Mutations in a minibinder against a Pyrobaculum Panacea domain protein

The target, an antitoxin SocA-like Panacea domain-containing protein from Pyrobaculum: MSYRVEDVVYYVVKRLGEVNGIKKLMKLVFLLQYEARPRLGRRIVVKYLYEGQPVARSEFYIWSFGPMSNEVYDAVEALENEGLLETSLGDYIKIITKGEKAFELPPPVARRVDEVAERYGRCRGWELEKVVNKMLKLDVEKKNEYMGFPVDKYLELEGLKLEMRELAHGRVETKPRRPPSGQY

The starting binder, of 65 residues: MEKMSAKEALEALKALRPNAKSMTKSELRAFEEIVMYLEGEFPDDEKVDALLDIIEYEIHKLLKR

Co-folded model of the target and the binder:
């Protein structure tokens, strides 16, 4: 099933009911597509794909507030223009869904969104910033050095292992997929 | 050199914000650098963070067009 970044952004906001901050939304979409996972005694970064393309249909680059995607900003604007999202300004930005978007995310993609929403949806933006910075080993000096670089290129240049992982589409595995993490 | 306080920098940013629609792309990028600088100066101020969040989104929309 074909979907776009707008479908992902809409579903994230709808699943949470409300998102307080576009930067928070940005980090949630980033965490949908990237995850730190243990592998052979080290941590790696997994990039999730669906049908060979990034699951969030977004390209991320290093920015002052962490990973940033033009596609996510463009999606928020497009959804607002269509009357499907509303952003309101008070002491902070509040993002809610308005109206109904007729679409369905593929079940594996929807499950990934649900997992991210359950794990991170109640986090404040600054808490998510810490999660993402730890995942990418990103400090102030690296932000300045790598400003504007694609995240995948940053990971390559810093020697951080990036592994692509295709989301399952219902195939039943007869063997464990995970390597042994402990011999005993 | 006189240092601008956090409050003074925020008020200057707020004053410049209505002029953003008339800025050139070069001026918008310079304006964005000011926003990025202020993020570095006030990492724990939620109200500043919220204001900078919406301004960065506004700048993105203007640079796109």
């Amino acid at each position: 099933m074909s979907y776009r970044v707008e479908d992902v952004v809409y579903y994230v906001v709808k699943r949470l009911g409300e998102v307080n901050g576009i930067k928070k939304l940005m980090k949630l979409v980033f965490l949908l597509q990237y995850e730190a996972r243990p592998r052979l005694g080290r941590r790696i970064v997994v990039k999730y794909l669906y049908e060979g393309q990034p699951v969030a249909r977004s390209e991320f680059y290093i920015w002052s507030f962490g990973p940033m995607s033009n596609e996510v900003y463009d999606a928020v604007e497009a959804l607002e223009n269509e009357g499907l999202l509303e952003t309101s300004l008070g002491d902070y930005i509040k993002i809610i869904t308005k109206g109904e978007k007729a679409f369905e995310l593929p079940p594996p993609v929807a499950r990934r969104v649900d997992e991210v929403a359950e794990r991170y949806g109640r986090c404040r933006g600054w808490e998510l910033e810490k999660v993402v910075n730890k995942m990418l080993k990103l400090d102030v000096e690296k932000k300045n050095e790598y400003m504007g670089f694609p995240v995948d290129k940053y990971l390559e240049l810093e020697g951080l292992k990036l592994e692509m992982r295709e989301l399952a589409h219902g195939r039943v595995e007869t063997k464990p997929r995970r390597p042994p993490s402990g011999q005993y | 050199m006189e240092k601008m306080s956090a409050k003074e920098a925020l008020e200057a940013l707020k004053a410049l914000r209505p002029n953003a629609k008339s800025m050139t792309k070069s001026e918008l990028r310079a304006f964005e650098e000011i926003v990025m600088y202020l993020e570095g100066e006030f990492p724990d101020d939620e109200k500043v963070d919220a204001l900078l969040d919406i301004i960065e989104y506004e700048i993105h929309k203007l640079l796109k067009r």

The site on the target includes the I22–K23 segment, a loop carrying W63, S64 and F65, a helix running through N70, Y73, D74 and E77, and a patch around Y92 and I93. Target R124, W126, E129 and K130 also border the binder, which engages the site through helices 2 and 3. All structures and binding effects here are model predictions, not experimental findings. Each trial mutates the parent sequence, meaning the best binder so far, and is compared with it.

Trial 1. E46→K + K47→R alters helix 3, where E46 forms a salt bridge with target R124 and K47 has no steady partner. The predicted outcome is a large loss of affinity. No reliable bound pose emerges. A positive charge facing R124 is a plausible cause, although the two mutations are not separated.

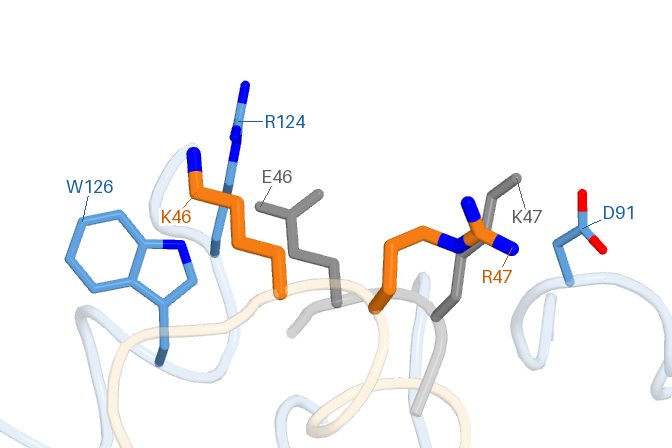
E46→K + K47→R with target D91, R124 and W126; in the close-ups, old side chains are gray, new ones orange and target residues blue. These views use one predicted model apiece and draw its polar contacts as dashes; the discussion ignores those that don't recur across predictions.

Trial 2. H60→Y replaces a helix 3 histidine that packs against target N70 and Y73 and hydrogen-bonds to D74. The variant is predicted to bind more strongly than the parent sequence. Tyrosine keeps these contacts and also packs against D74, though binder M36 loses touch with target W63. The larger ring probably covers more of the target helix while still donating a hydrogen bond. Y60 is carried forward.

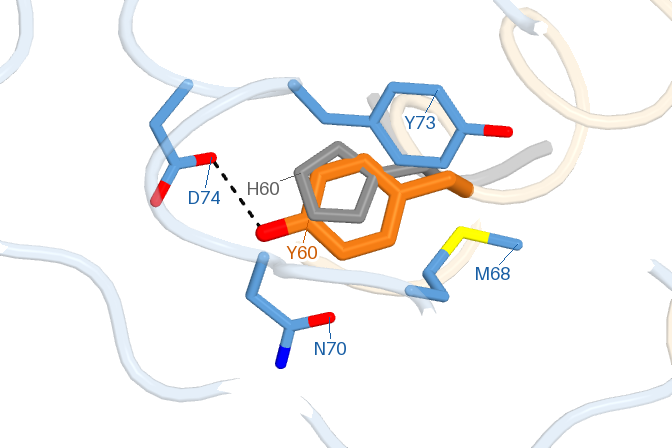
H60→Y with target M68, N70, Y73 and D74.

Trial 3. K64→R changes a lysine near the binder's C terminus that pairs with target D74 and E77. Binding is expected to stay about level. Arginine bridges only D74, suggesting that either positive side chain serves beside this acidic patch. K64 stays.

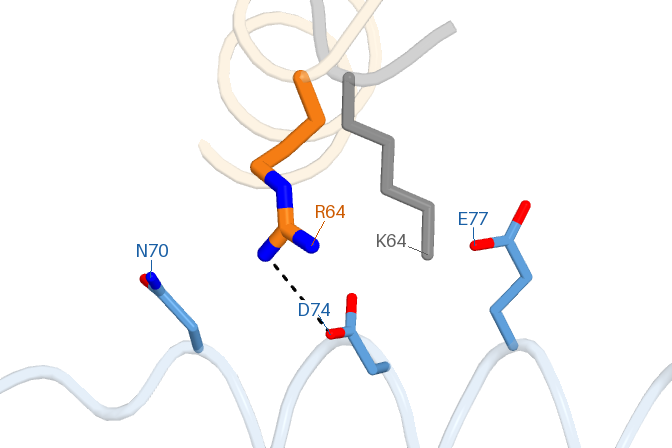
K64→R with target N70, D74 and E77.

Trial 4. D53→A shortens a helix 3 aspartate that rests against target I22 and K23 and hydrogen-bonds to the backbone of both. As a result, much of the predicted affinity is lost. The model cannot place the binder with confidence. Alanine has no side-chain oxygen to accept hydrogen bonds, so the mutation probably removes an anchor.

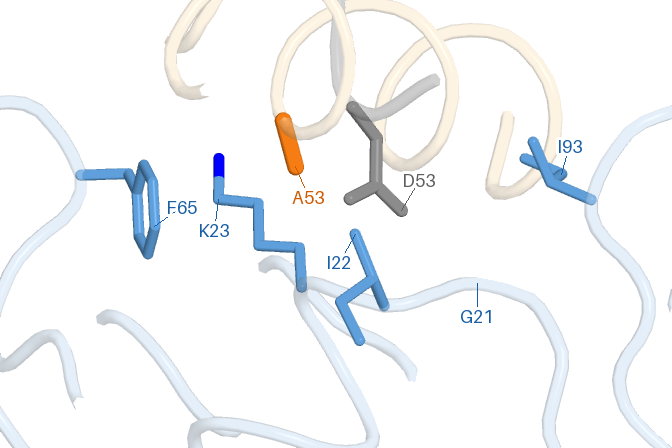
D53→A with target G21, I22, K23, F65 and I93.

Trial 5. D44→W + D49→E changes loop residue D44, which pairs with target K130, and helix 3 residue D49, which pairs with target K23 but lies near the like-charged E129. Were the binder to take on both, modelled binding would be far weaker. No dependable complex is obtained. Tryptophan gives up a salt bridge and glutamate may bring its charge closer to E129; either could be responsible.

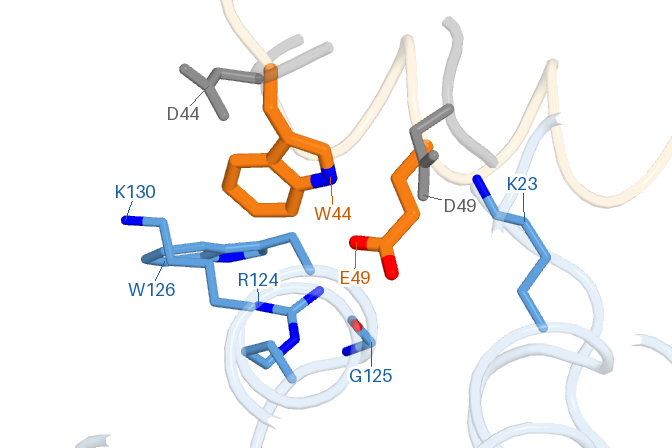
D44→W + D49→E with target K23, R124, W126 and K130.

Trial 6. E39→L replaces a helix 2 glutamate that lies against target F65 and close to E129. The predicted outcome is essentially no change in affinity. Leucine packs against target S64 and F65. Relief of charge repulsion may be offset by placing a nonpolar group among charged neighbours. E39 stays.

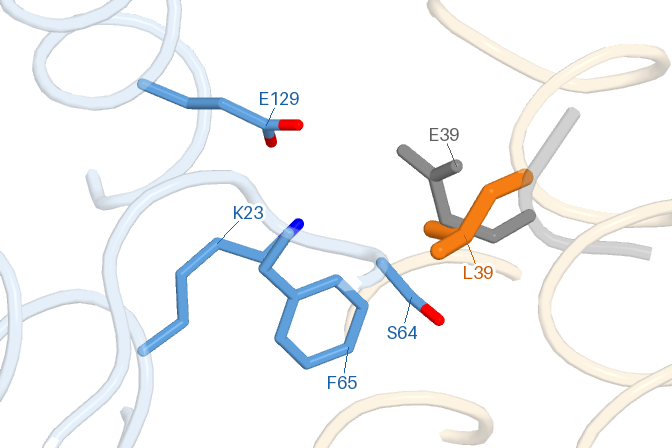
E39→L with target K23, S64, F65 and E129.

Trial 7. D49→S + Y57→W changes the aspartate between target K23 and E129, together with a helix 3 tyrosine that packs against target I22 and Y73. The variant is predicted to bind more strongly than the parent sequence. Serine hydrogen-bonds to K23 without bringing a negative charge near E129. Tryptophan extends the packing to target V76, E77 and I93, and binder E46 gains contact with target W126. Less repulsion and better filling of a largely hydrophobic surface may both contribute. Both mutations are kept.

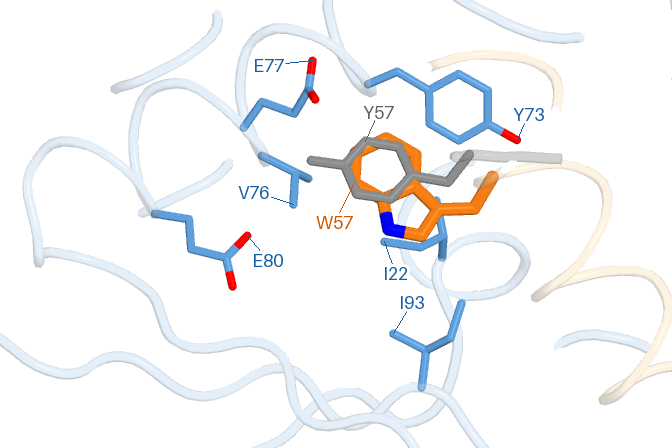
Y57→W with target I22, Y73, V76, E77, E80 and I93.

Trial 8. E56→S + Y60→E alters two helix 3 residues. E56 hydrogen-bonds to target W63 and leans on F65, while Y60 covers target M68, N70, Y73 and D74, hydrogen-bonding to D74 and the N70 backbone. Binding is expected to decrease sharply. The binder no longer adopts a credible pose. Serine may be too short to reach W63, and glutamate exchanges a ring for a negative charge beside D74.

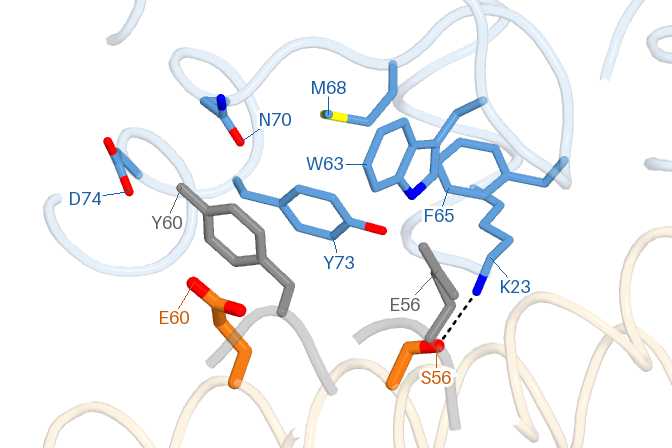
E56→S + Y60→E with target W63, F65, N70, Y73 and D74.

Trial 9. S49→M + D53→V replaces the serine that hydrogen-bonds to target K23 and the aspartate that grips the backbone of target I22 and K23. As a result, predicted affinity falls steeply. The bound position becomes uncertain. Neither nonpolar replacement is suited to these hydrogen bonds, and trial 4 suggests that losing D53 could be enough by itself.

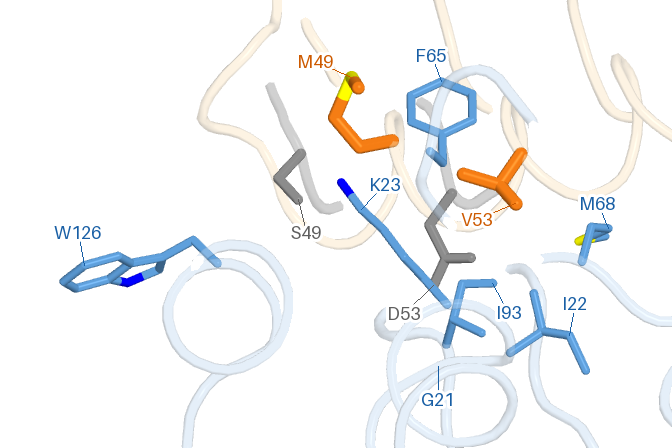
S49→M + D53→V with target G21, I22, K23 and W126.

Trial 10. E39→I + D53→M changes E39, which in this parent sequence pairs with target K23 and touches F65, along with the backbone-bonded D53. Were the binder to take on both, the result would be a large loss of modelled binding. Isoleucine packs against target S64 and F65, and methionine against target I22, K23, F65 and M68. Binder E32 loses its hold on target W63 and S64. The added packing apparently does not repay the lost polar contacts.

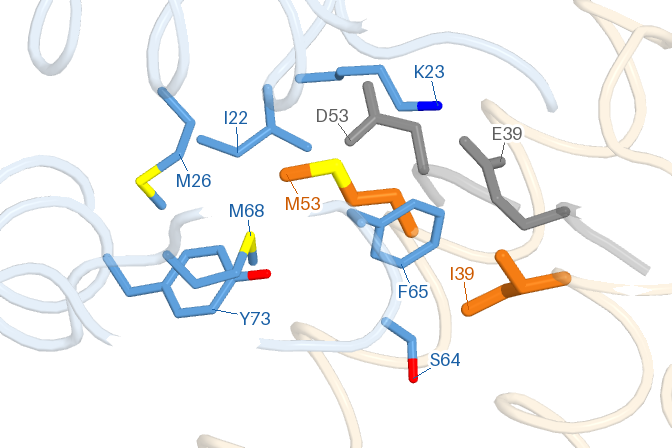
E39→I + D53→M with target I22, K23, S64, F65 and M68.

Trial 11. A50→N enlarges a helix 3 alanine that sits against target Y92. The predicted outcome is a gain of affinity. Asparagine still packs against Y92, and binder I54 now does too. No new hydrogen bond appears, so a snugger fit around the ring is the likely reason. N50 joins the parent sequence.

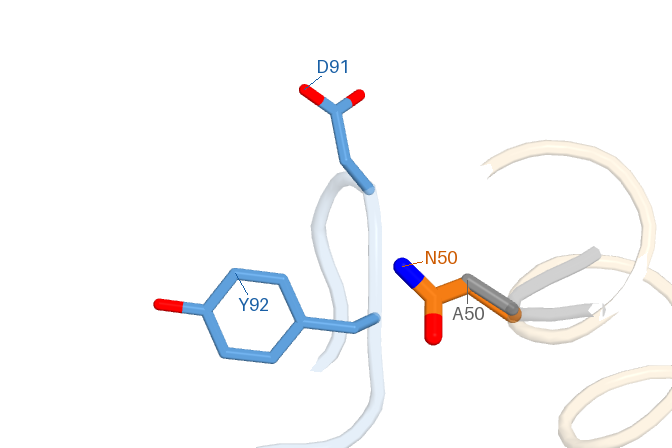
A50→N with target D91 and Y92.

Trial 12. E39→Q neutralizes the glutamate that pairs with target K23, touches F65 and lies near E129. The variant is predicted to bind less strongly than the parent sequence. Glutamine keeps F65 and hydrogen-bonds to E129 but lets go of K23. Binder V35 loses target F65, while binder M36 gains target K143. Leucine also lacked a K23 contact without penalty, so that loss alone does not explain the result.

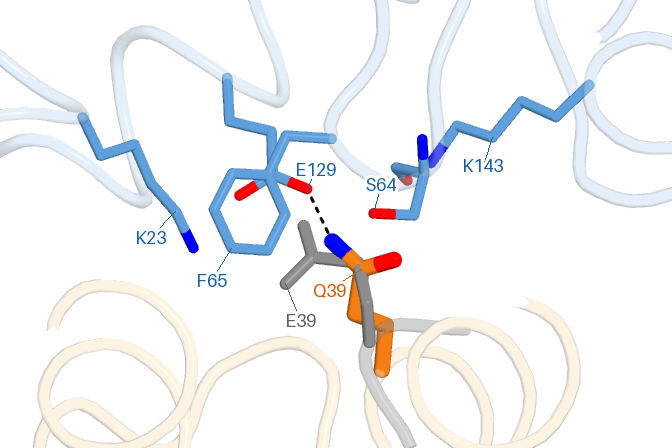
E39→Q with target K23, S64, F65, E129 and K143.

Trial 13. L62→R changes a helix 3 leucine with no steady target contact. Binding is expected to decrease. Arginine finds no partner either, but binder E32 loses target W63 and S64, while binder S49 and E56 form new contacts with target K23. The effect seems indirect, perhaps through a shift in the binder's helices.

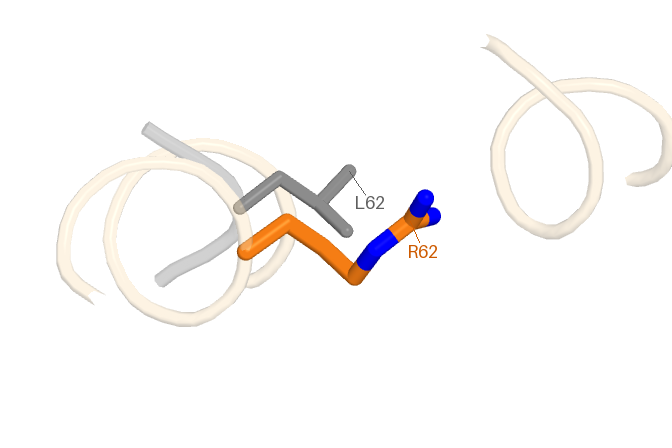
L62→R, with no target residue close enough to be drawn.

Trial 14. N19→R + E39→N combines a helix 1 position that has no steady target contact with the glutamate beside target K23, F65 and E129. As a result, predicted affinity is gained. R19 also stays clear of the target, whereas N39 hydrogen-bonds to both K23 and E129 and keeps F65. A short amide, able to donate and accept, plausibly suits these oppositely charged neighbours, although a contribution from R19 cannot be excluded. Both mutations are kept.

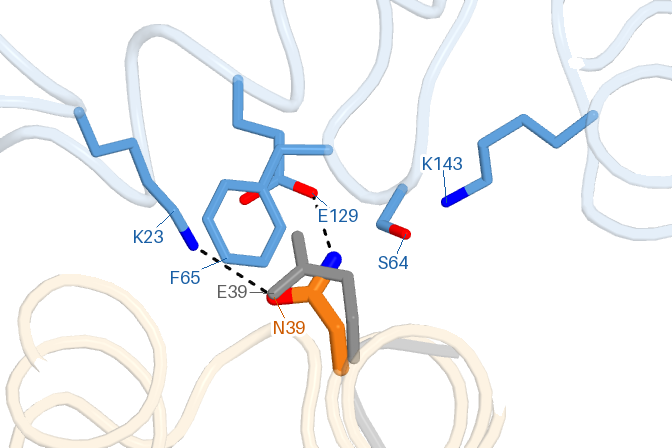
E39→N with target K23, S64, F65, E129 and K143.

Trial 15. D53→M, now alone, replaces the aspartate that lies against target G21, I22 and K23 and bonds to the backbone of the last two. Were the binder to take it on, modelled binding would be much poorer. Methionine packs against target I22, K23, M26, F65 and M68, but the backbone hydrogen bonds vanish and binder E32 again leaves target W63 and S64. As with alanine and valine, the likely problem is backbone left without its polar partner.

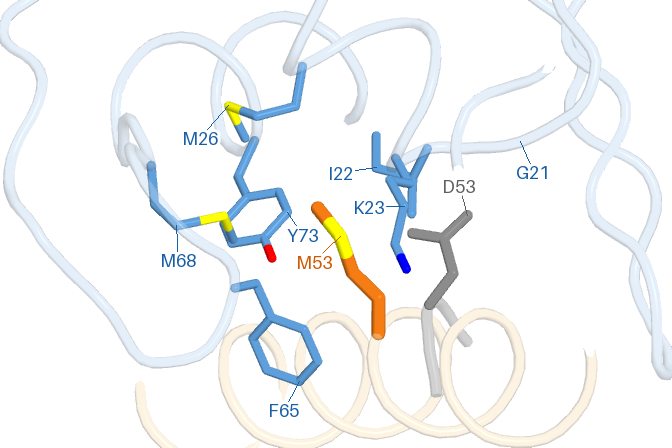
D53→M with target I22, K23, M26, F65 and M68.

Trial 16. N39→D puts a charge on the residue that hydrogen-bonds to target K23 and E129 and touches F65. The predicted outcome is little or no change in affinity. Aspartate keeps F65 and forms salt bridges with target K23 and K143, but sits near E129. Attraction and repulsion may roughly cancel. N39 stays.

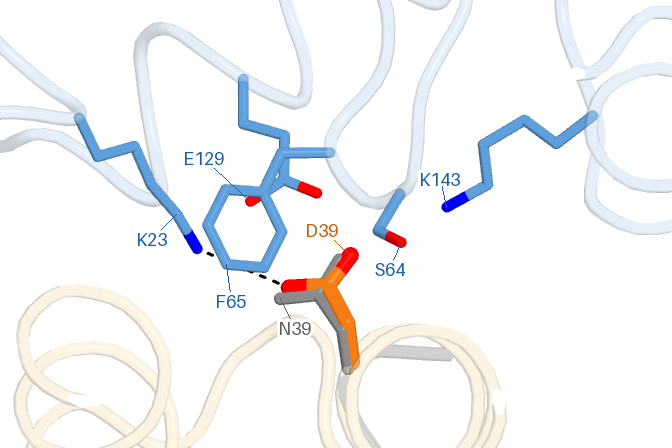
N39→D with target K23, F65, E129 and K143.

Trial 17. L52→F + E56→V changes two helix 3 residues that rest on target F65, with E56 also hydrogen-bonding to target W63. The variant is predicted to bind far less strongly than the parent sequence. Phenylalanine packs against target K23 and F65, while valine only grazes target Y73. Binder V35 loses F65, and binder E32 its hydrogen bond to target S64. Losing the bond to W63 may matter, as may crowding by the new ring.

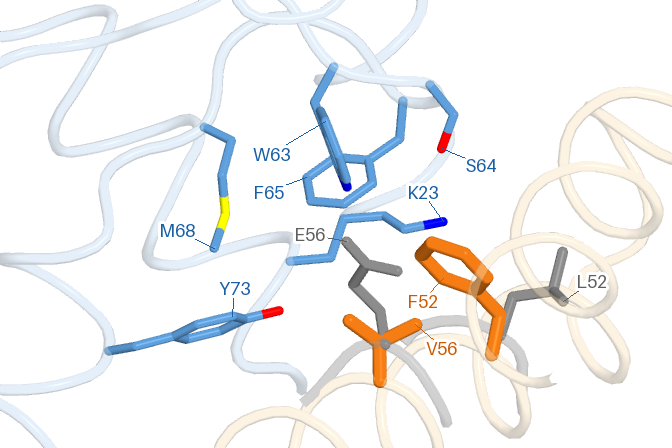
L52→F + E56→V with target K23, W63, S64, F65 and Y73.

Trial 18. E32→Q neutralizes a helix 2 glutamate that packs against target W63 and hydrogen-bonds to W63 and S64. Binding is expected to stay about level. Glutamine keeps the packing and the bond to S64, suggesting that the charge and the bond to W63 are dispensable here. E32 stays.

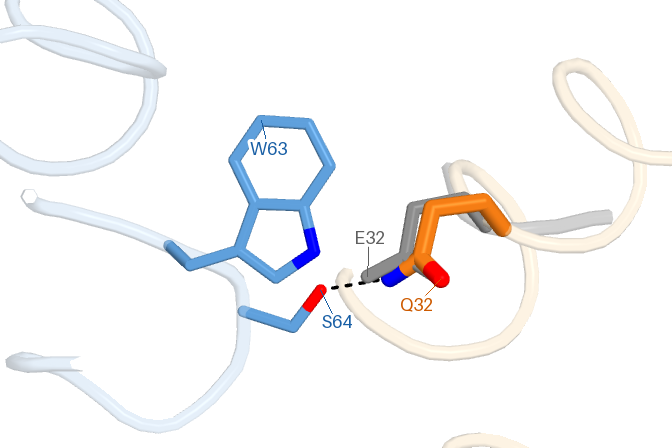
E32→Q with target W63 and S64.

The best design overall comes from trial 14 and carries N19→R + E39→N + D49→S + A50→N + Y57→W + H60→Y. It is predicted to bind far better than the starting binder, with a confidently modelled interface.

Its sequence: MEKMSAKEALEALKALRPRAKSMTKSELRAFEEIVMYLNGEFPDDEKVSNLLDIIEWEIYKLLKR

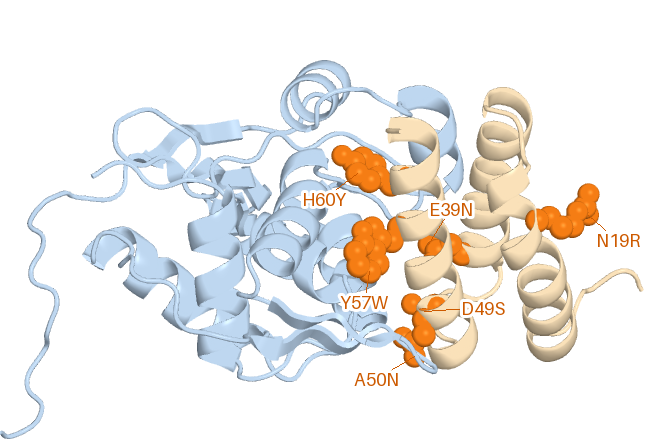
The whole final complex, with the target pale blue, the binder pale orange and side chains that differ from the start as orange spheres.

Against this target, the predictions most clearly favor an aspartate at binder position 53, hydrogen-bonded to the backbone of target I22 and K23. Every nonpolar replacement tried there is strongly disfavored, even when it adds packing. They also favor large aromatics on helix 3: Y60 over target N70, Y73 and D74, and W57 against target I22, Y73, V76 and I93. Asparagine is preferred to alanine at binder position 50, beside target Y92, and either lysine or arginine at binder position 64 suits target D74.

Near target K23 and E129, the favored design uses short polar side chains, N39 and S49. Like W57, both arrived in paired mutations, so their individual shares are uncertain. Aspartate does as well as asparagine at position 39, whereas glutamine is disfavored. Binder position 32 accepts glutamate or glutamine against target W63 and S64.

The predictions also favor keeping binder D44 and E46 opposite target K130 and R124, and binder E56 opposite target W63, though these were changed only in pairs. They argue against exchanging hydrogen bonds for hydrophobic bulk, introducing like charges beside target R124 or D74, and assuming that a residue outside the interface, such as binder L62, is free to change.